Client: What is the target?

Consultant: An Activator of Hsp90 ATPase homologue 1/2-like C-terminal domain-containing protein from Chloroflexota, possibly just one domain of it.

Client: Where does my 82-residue minibinder sit?

Target: MTQQRAEQTIAPVKKVVTVGQSVEDAFRIFTDQIGSWWPLDSHSMGGENAVSCGMDGAVGGHVFEELADGTRLNWGEVLTWDPPNRLAFTWQLNRTPEEAQIIEVTFAATESGTRVELTHSGWERLGAQAAEVRAGYDSGWEFVFVERYGGRVTEEA

Starting binder: MSERERNRKYYERKLRRYVRELKELKYLIKTSEDEEERREWIEEFKRLFRKFKSMMFFFKNQFGSGEEFIKLIKKLIRELLR

Predicted starting complex, target first:
């Protein structure tokens, strides 16, 4: 038996929702309307000072929150912007660039709507802490992506 | 006065509230004699626990601490499973 072409890596966190919206609308709600579903009061750097969040729709743009005083705090940098099917961005919060992970979101048409998949990878960069941090994000994306994004898209449908 | 310290205090208050609410749900689950009502409390517990874990992760990742909340929740889960 041989090793896989690359060393075995830590499995990404993957979450899937299937929604009744078109691919274009599911993408727009995820991106343009992120502030309508992101739980900013519990998942932000600024806490109660965070008043909005958003994303710049271009490679090299940012995913960010805004504070009441107009300050932007970046969550990550956009690596892929391929509407309406795919985006990817780094996930950095209070981490160094060497510790940044990758979040990829894909949107695929189904018979009656869209399958949206979020993948959070790059756990190997965290070394010994990877398993604990990954487990936390597994729970975190269940709330943020499956419940909040999925619920927001379902309400529009 | 620092923004970071204010944010930390804000999240600590929310985490303490989650712990308190989870304790209340544990009590309801343990003392309910109605099986259907107990199932509803268990589902609410699961839902709130996911929110707690998500916020705890964000808090730990952002501030590098939170062991007291982890200890409180581990104790609560052990007591629930008795």
């Amino acid at each position: 038996m041989t090793q896989q072409r690359a060393e075995q890596t830590i499995a990404p966190v993957k979450k899937v929702v299937t929604v009744g919206q078109s691919v274009e609308d599911a993408f727009r709600i995820f991106t343009d309307q992120i502030g309508s579903w992101w739980p900013l009061d519990s998942h932000s750097m600024g806490g109660e000072n965070a008043v909005s969040c958003g994303m710049d729709g271009a490679v090299g743009g940012h995913v960010f929150e805004e504070l009441a005083d107009g300050t932007r705090l970046n969550w990550g940098e956009v690596l892929t912007w391929d509407p309406p099917n795919r985006l990817a961005f780094t996930w950095q919060l209070n981490r160094t660039p060497e510790e940044a992970q990758i979040i990829e979101v894909t949107f695929a048409a189904t018979e009656s709507g869209t399958r949206v998949e979020l993948t959070h990878s790059g756990w190997e960069r965290l070394g010994a802490q990877a398993a604990e941090v990954r487990a936390g994000y597994d729970s975190g994306w269940e709330f943020v992506f499956v419940e909040r994004y999925g619920g927001r898209v379902t309400e529009e449908a | 006065m620092s923004e970071r310290e204010r944010n930390r205090k804000y999240y600590e208050r929310k985490l303490r509230r989650y712990v308190r609410e989870l304790k209340e749900l544990k009590y309801l689950i343990k003392t309910s004699e109605d099986e259907e009502e107990r199932r509803e409390w268990i589902e609410e517990f699961k839902r709130l626990f996911r929110k707690f874990k998500s916020m705890m992760f964000f808090f730990k990742n952002q501030f590098g601490s939170g062991e007291e909340f982890i200890k409180l929740i581990k104790k609560l889960i052990r007591e629930l499973l008795r």

Consultant: Its first two helices meet the target's loop around residues 41–48, a second loop at 93–95, and a helical stretch at 132–148. All structures and binding effects here are computed predictions, not experimental measurements.

Client: Taking that binder as the baseline, what does Q62->N do?

Consultant: Q62, in helix 2, touches the target's M45 and hydrogen-bonds to its backbone. The mutation is predicted to be neutral, so the baseline stands. The shorter amide bonds to the target's N94 instead, apparently an even trade.

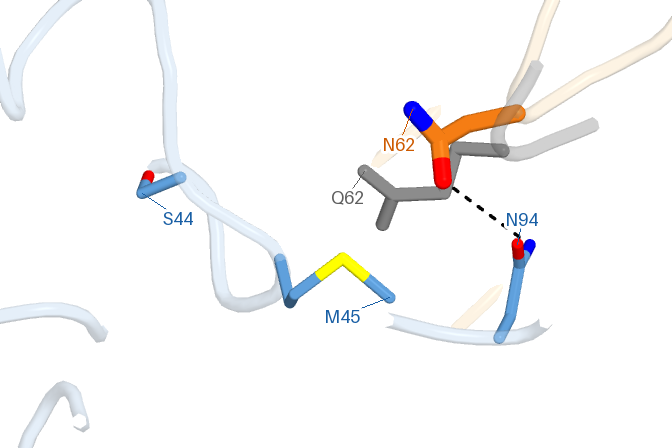
Q62->N near target S44, M45 and N94, with the old side chain gray, the new one orange and target residues blue. In every panel, a dashed line is a polar contact in that particular model; the text follows the consensus of the predictions, so the two can differ.

Client: And K53->E?

Consultant: K53, in helix 2, rests against the target's S139 and hydrogen-bonds to it. Predicted binding is essentially unchanged, and the mutation is not kept. Glutamate also bonds to S139, plausibly because a hydroxyl can partner either charge.

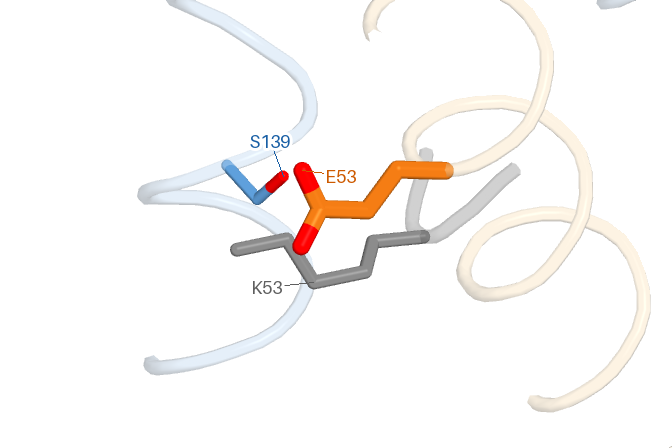
K53->E beside target S139.

Client: What about N7->M with S54->R?

Consultant: N7, in helix 1, bonds to the target's M45 backbone and touches G46. S54, in helix 2, bonds to target H43 and touches F143. The pair brings a large predicted loss, with no reliable placement of the binder. Methionine cannot replace the amide's bond and arginine may crowd serine's space, but either could be responsible.

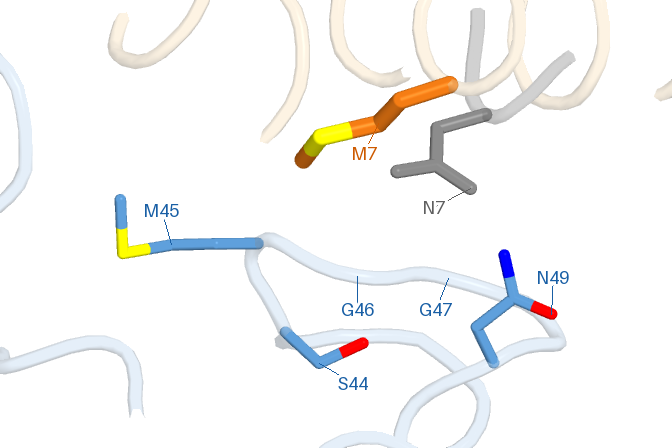
N7->M near target M45, G46 and G47.

Client: M55->N with N61->Y?

Consultant: Both are in helix 2, where M55 lies against the target's S42 and N61 bonds to its R95. This design is predicted to bind more weakly, and its position is uncertain. Less bulk at 55 or too much at 61 might explain it.

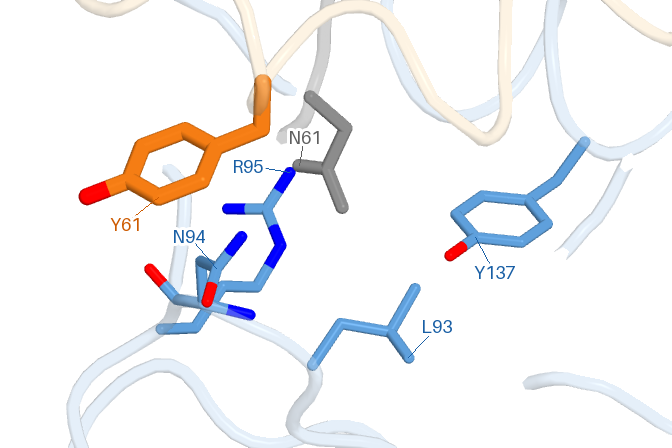
N61->Y, laid onto the earlier design's pose, near target N94, R95 and Y137.

Client: Suppose we combine R6->K, M55->A and Q62->N.

Consultant: R6, in helix 1, has no lasting target contact, while M55 touches target S42 and Q62 engages M45. The combination is predicted to destabilize the complex severely, leaving no dependable arrangement. Since Q62->N alone is neutral, the shrinkage at 55 is a suspect, though it is not isolated.

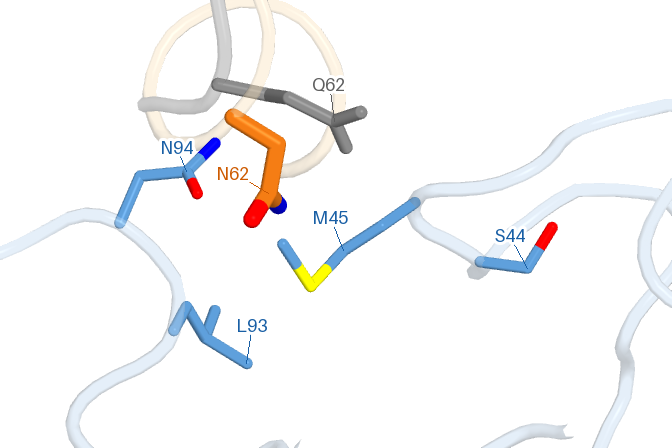
Q62->N near target M45, L93 and N94.

Client: How about R6->V, Y11->T and Q62->Y?

Consultant: Y11, in helix 1, touches the target's S42 and G47 and bonds to both the side chain and backbone of S44. R6 and Q62 are as just described. Together the mutations are predicted to diminish binding, and the docking is unresolved. Threonine may be too short to reach S44, but the other changes could contribute.

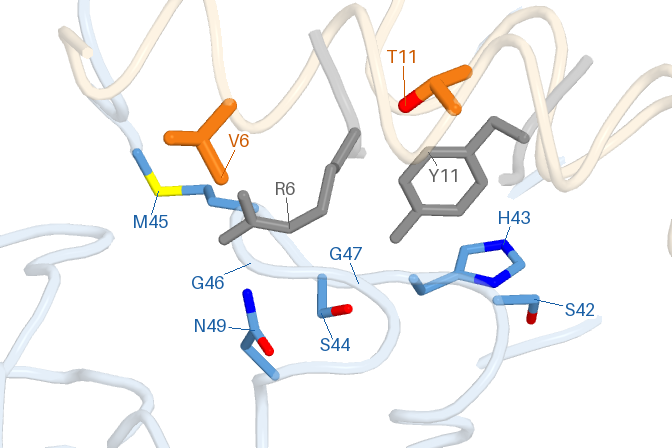
Y11->T and R6->V, with target S42, S44, G47 and their neighbors.

Client: What does F57->Y do?

Consultant: F57, in helix 2, lies across the target's V133, G136 and Y137. The prediction shows neither gain nor loss, so the baseline stays. Tyrosine retains only the G136 contact. Perhaps a ring over that glycine, which has no side chain to obstruct it, matters most.

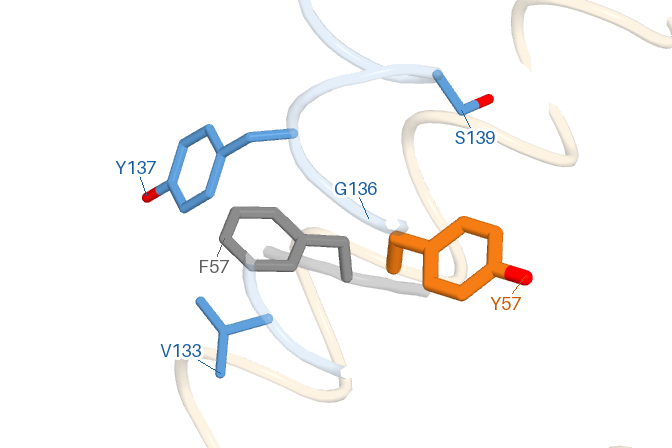
F57->Y near target V133, G136 and Y137.

Client: And F58->L?

Consultant: F58, in helix 2, nestles against the target's H43, S44 and L93. This single mutation is predicted to be strongly deleterious, and no convincing complex emerges. Leucine is hydrophobic too, so the ring's size and flat shape probably matter in bridging the two loops.

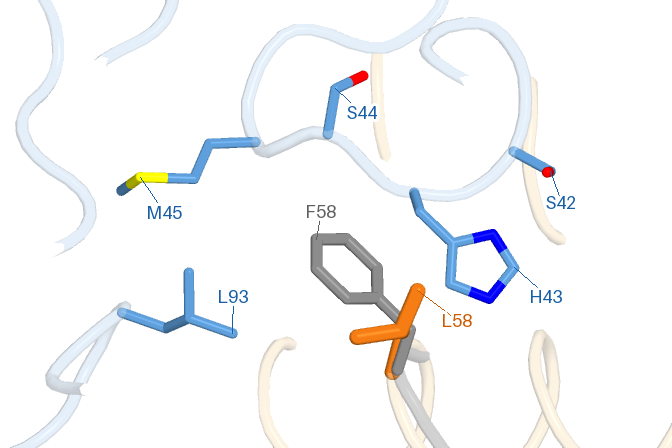
F58->L, laid onto the earlier design's pose, near target H43, S44 and L93.

Client: What happens with Y11->H, K51->H and Q62->N?

Consultant: Y11 engages the target's S42, S44 and G47, K51 in helix 2 leans on F143, and Q62 engages M45. The set gives a predicted gain and becomes the baseline. H11 keeps the S42 contact and the S44 backbone bond. H51 still meets F143 and adds a hydrogen bond to S42. N62 touches M45 and L93, and its backbone bonds to N94. Histidine's compact polar ring may suit this serine-bearing loop, but no one mutation can take the credit.

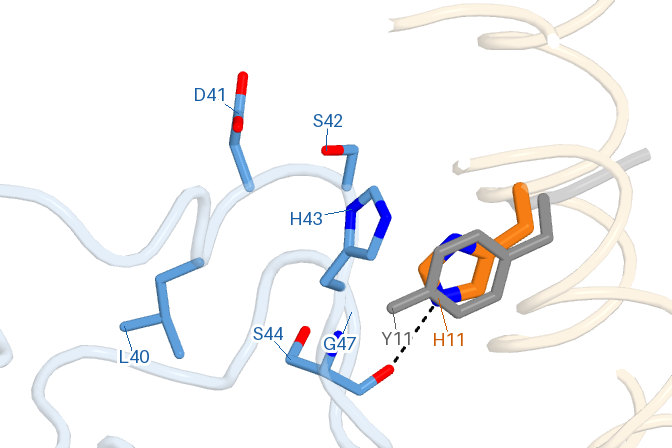
Y11->H near target S42, S44 and G47.

Client: From there, M55->Y?

Consultant: M55 lies against the target's S42. With tyrosine, the design is predicted to bind much more tightly, making it the new baseline. Y55 still touches only S42. The binder's K14 gains a bond to the target's D41 backbone, while Y10 loses one and R13 loses its salt bridge to target E48. A broad ring may cover the loop better, though the contacts do not explain so large an effect.

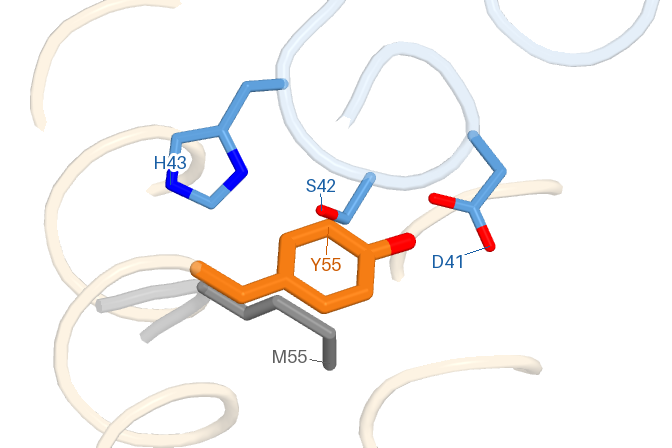
M55->Y near target D41, S42 and H43.

Client: And Y55->S?

Consultant: Y55 rests on the target's S42. The swap is predicted to diminish binding and is dropped. Serine only grazes S42 and H43, which suggests that this position needs enough bulk to reach the loop.

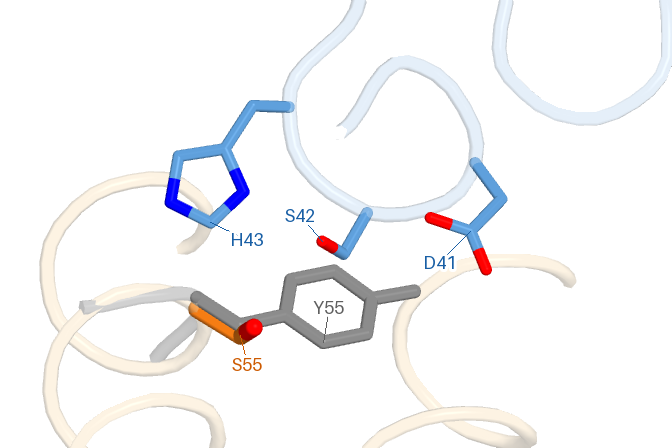
Y55->S near target D41, S42 and H43.

Client: What about F58->T?

Consultant: In this baseline, F58 touches the target's H43, S44, M45 and L93. The result is a large predicted loss, with no trustworthy binding position. Like leucine, threonine presumably cannot fill the ring's space.

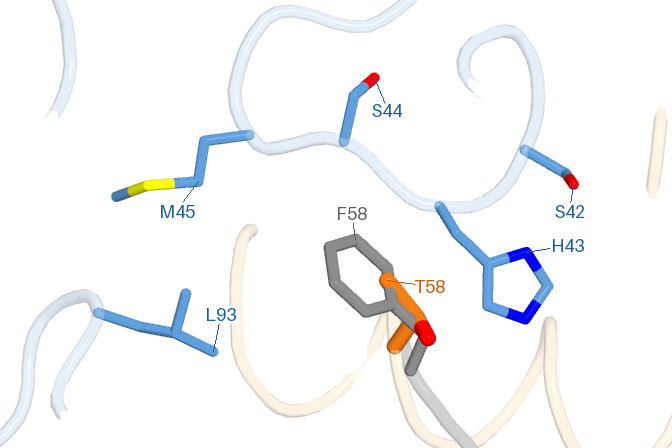
F58->T near target H43, S44, M45 and L93.

Client: R47->N, Y55->E and N62->E together?

Consultant: R47, in helix 2, brushes the target's E147, Y55 rests on S42, and N62 touches M45 and bonds through its backbone to N94. Predicted binding falls sharply, and the binder cannot be placed with confidence. The design loses a valuable ring and becomes more negative opposite a site containing D41 and E147. Either could hurt.

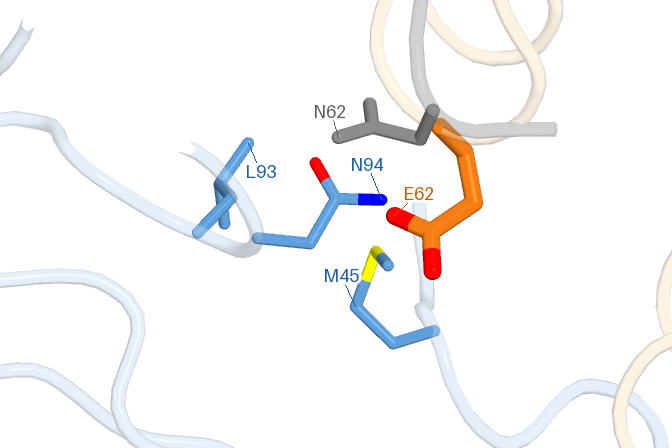
N62->E, laid onto the earlier design's pose, near target M45, L93 and N94.

Client: How do R4->Q and R47->K fare?

Consultant: R4, in helix 1, only skims the target's N94, as R47 does E147. The pair is predicted to be neutral and is not carried forward. Both replacements make equally faint contact, which probably explains the tolerance.

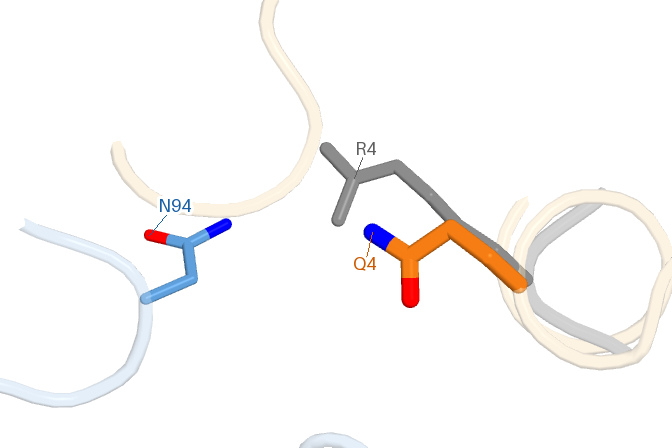
R4->Q beside target N94.

Client: And K14->W with F58->L?

Consultant: K14, in helix 1, forms a salt bridge with the target's D41 and bonds to its backbone, while F58 spans the two loops. The design is predicted to bind far more weakly, without a credible docking. F58->L is already very damaging alone, so the cost of losing the salt bridge cannot be judged.

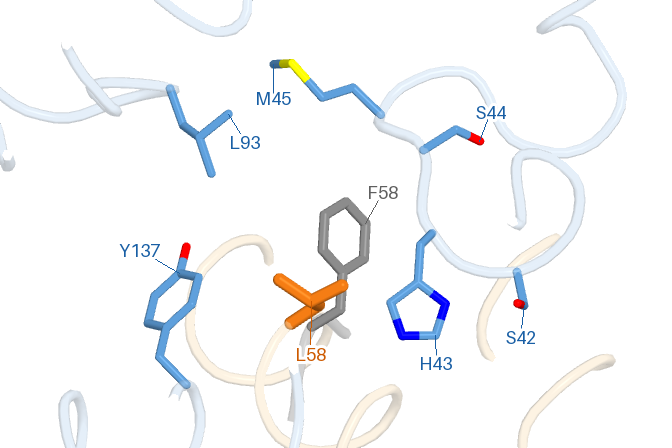
F58->L near target H43, S44, M45 and L93.

Client: What does K53->F do?

Consultant: K53 now makes only glancing contact with the target's S139. The mutation is predicted to destabilize the complex greatly. Phenylalanine does settle against S139, so the contacts leave the loss unexplained. With lysine and glutamate both tolerated, the position may need a flexible polar side chain.

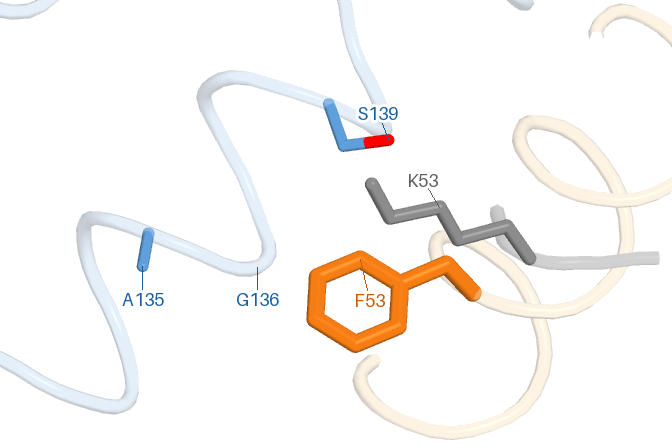
K53->F near target A135, G136 and S139.

Client: How about K26->L with N61->D?

Consultant: K26, in helix 1, has no steady partner on the target, and N61 now just brushes its N94, R95, V133 and Y137. The pair is predicted to boost binding and becomes the baseline. L26 still makes no steady contact. D61 forms a salt bridge with R95 and lies against Y137, hydrogen-bonding to it. A carboxylate suits those partners and is the likelier cause, although leucine's helix-forming tendency could help.

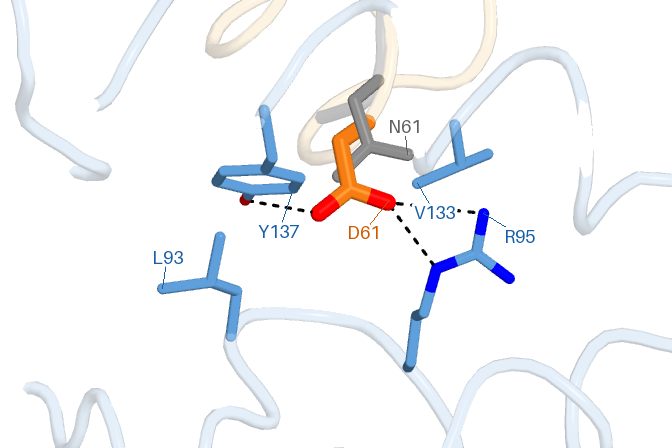
N61->D near target R95, V133 and Y137.

Client: Which design is best overall?

Consultant: That one, carrying Y11->H, K26->L, K51->H, M55->Y, N61->D and Q62->N. It shows a large predicted gain over the start, with a confidently modelled interface.

Final binder: MSERERNRKYHERKLRRYVRELKELLYLIKTSEDEEERREWIEEFKRLFRHFKSYMFFFKDNFGSGEEFIKLIKKLIRELLR

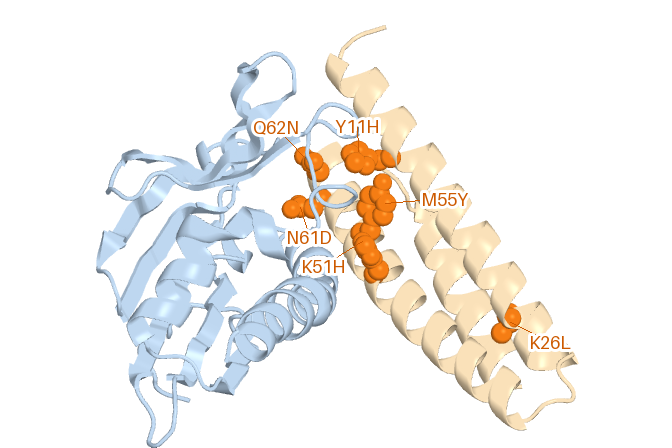
The whole final complex, target pale blue and binder pale orange, with side chains that differ from the start as orange spheres.

Client: So what does this target want from a binder?

Consultant: The predictions favor aromatic rings on helix 2: F58 against the target's H43, S44 and L93, Y55 over S42, and phenylalanine or tyrosine at 57 over G136. Positions 58 and 55 have the firmest evidence, from single mutations.

Around them, the favored design uses compact polar side chains, though their individual contributions are less certain. N7 and H11 bond to the backbone of the target's 41–48 loop, H51 to S42, S54 to H43, and N62 to N94. Its charges complement the target's, with D61 opposite R95, and K14, R50 and K60 opposite D41, E147 and E132.

The predictions argue against leucine or threonine at 58, a small side chain at 55, and phenylalanine at 53. Bulk at 54 or 61 and glutamate at 55 or 62 also call for caution, though each appears only in combination. Positions 4 and 47 seem to tolerate modest polar substitutions.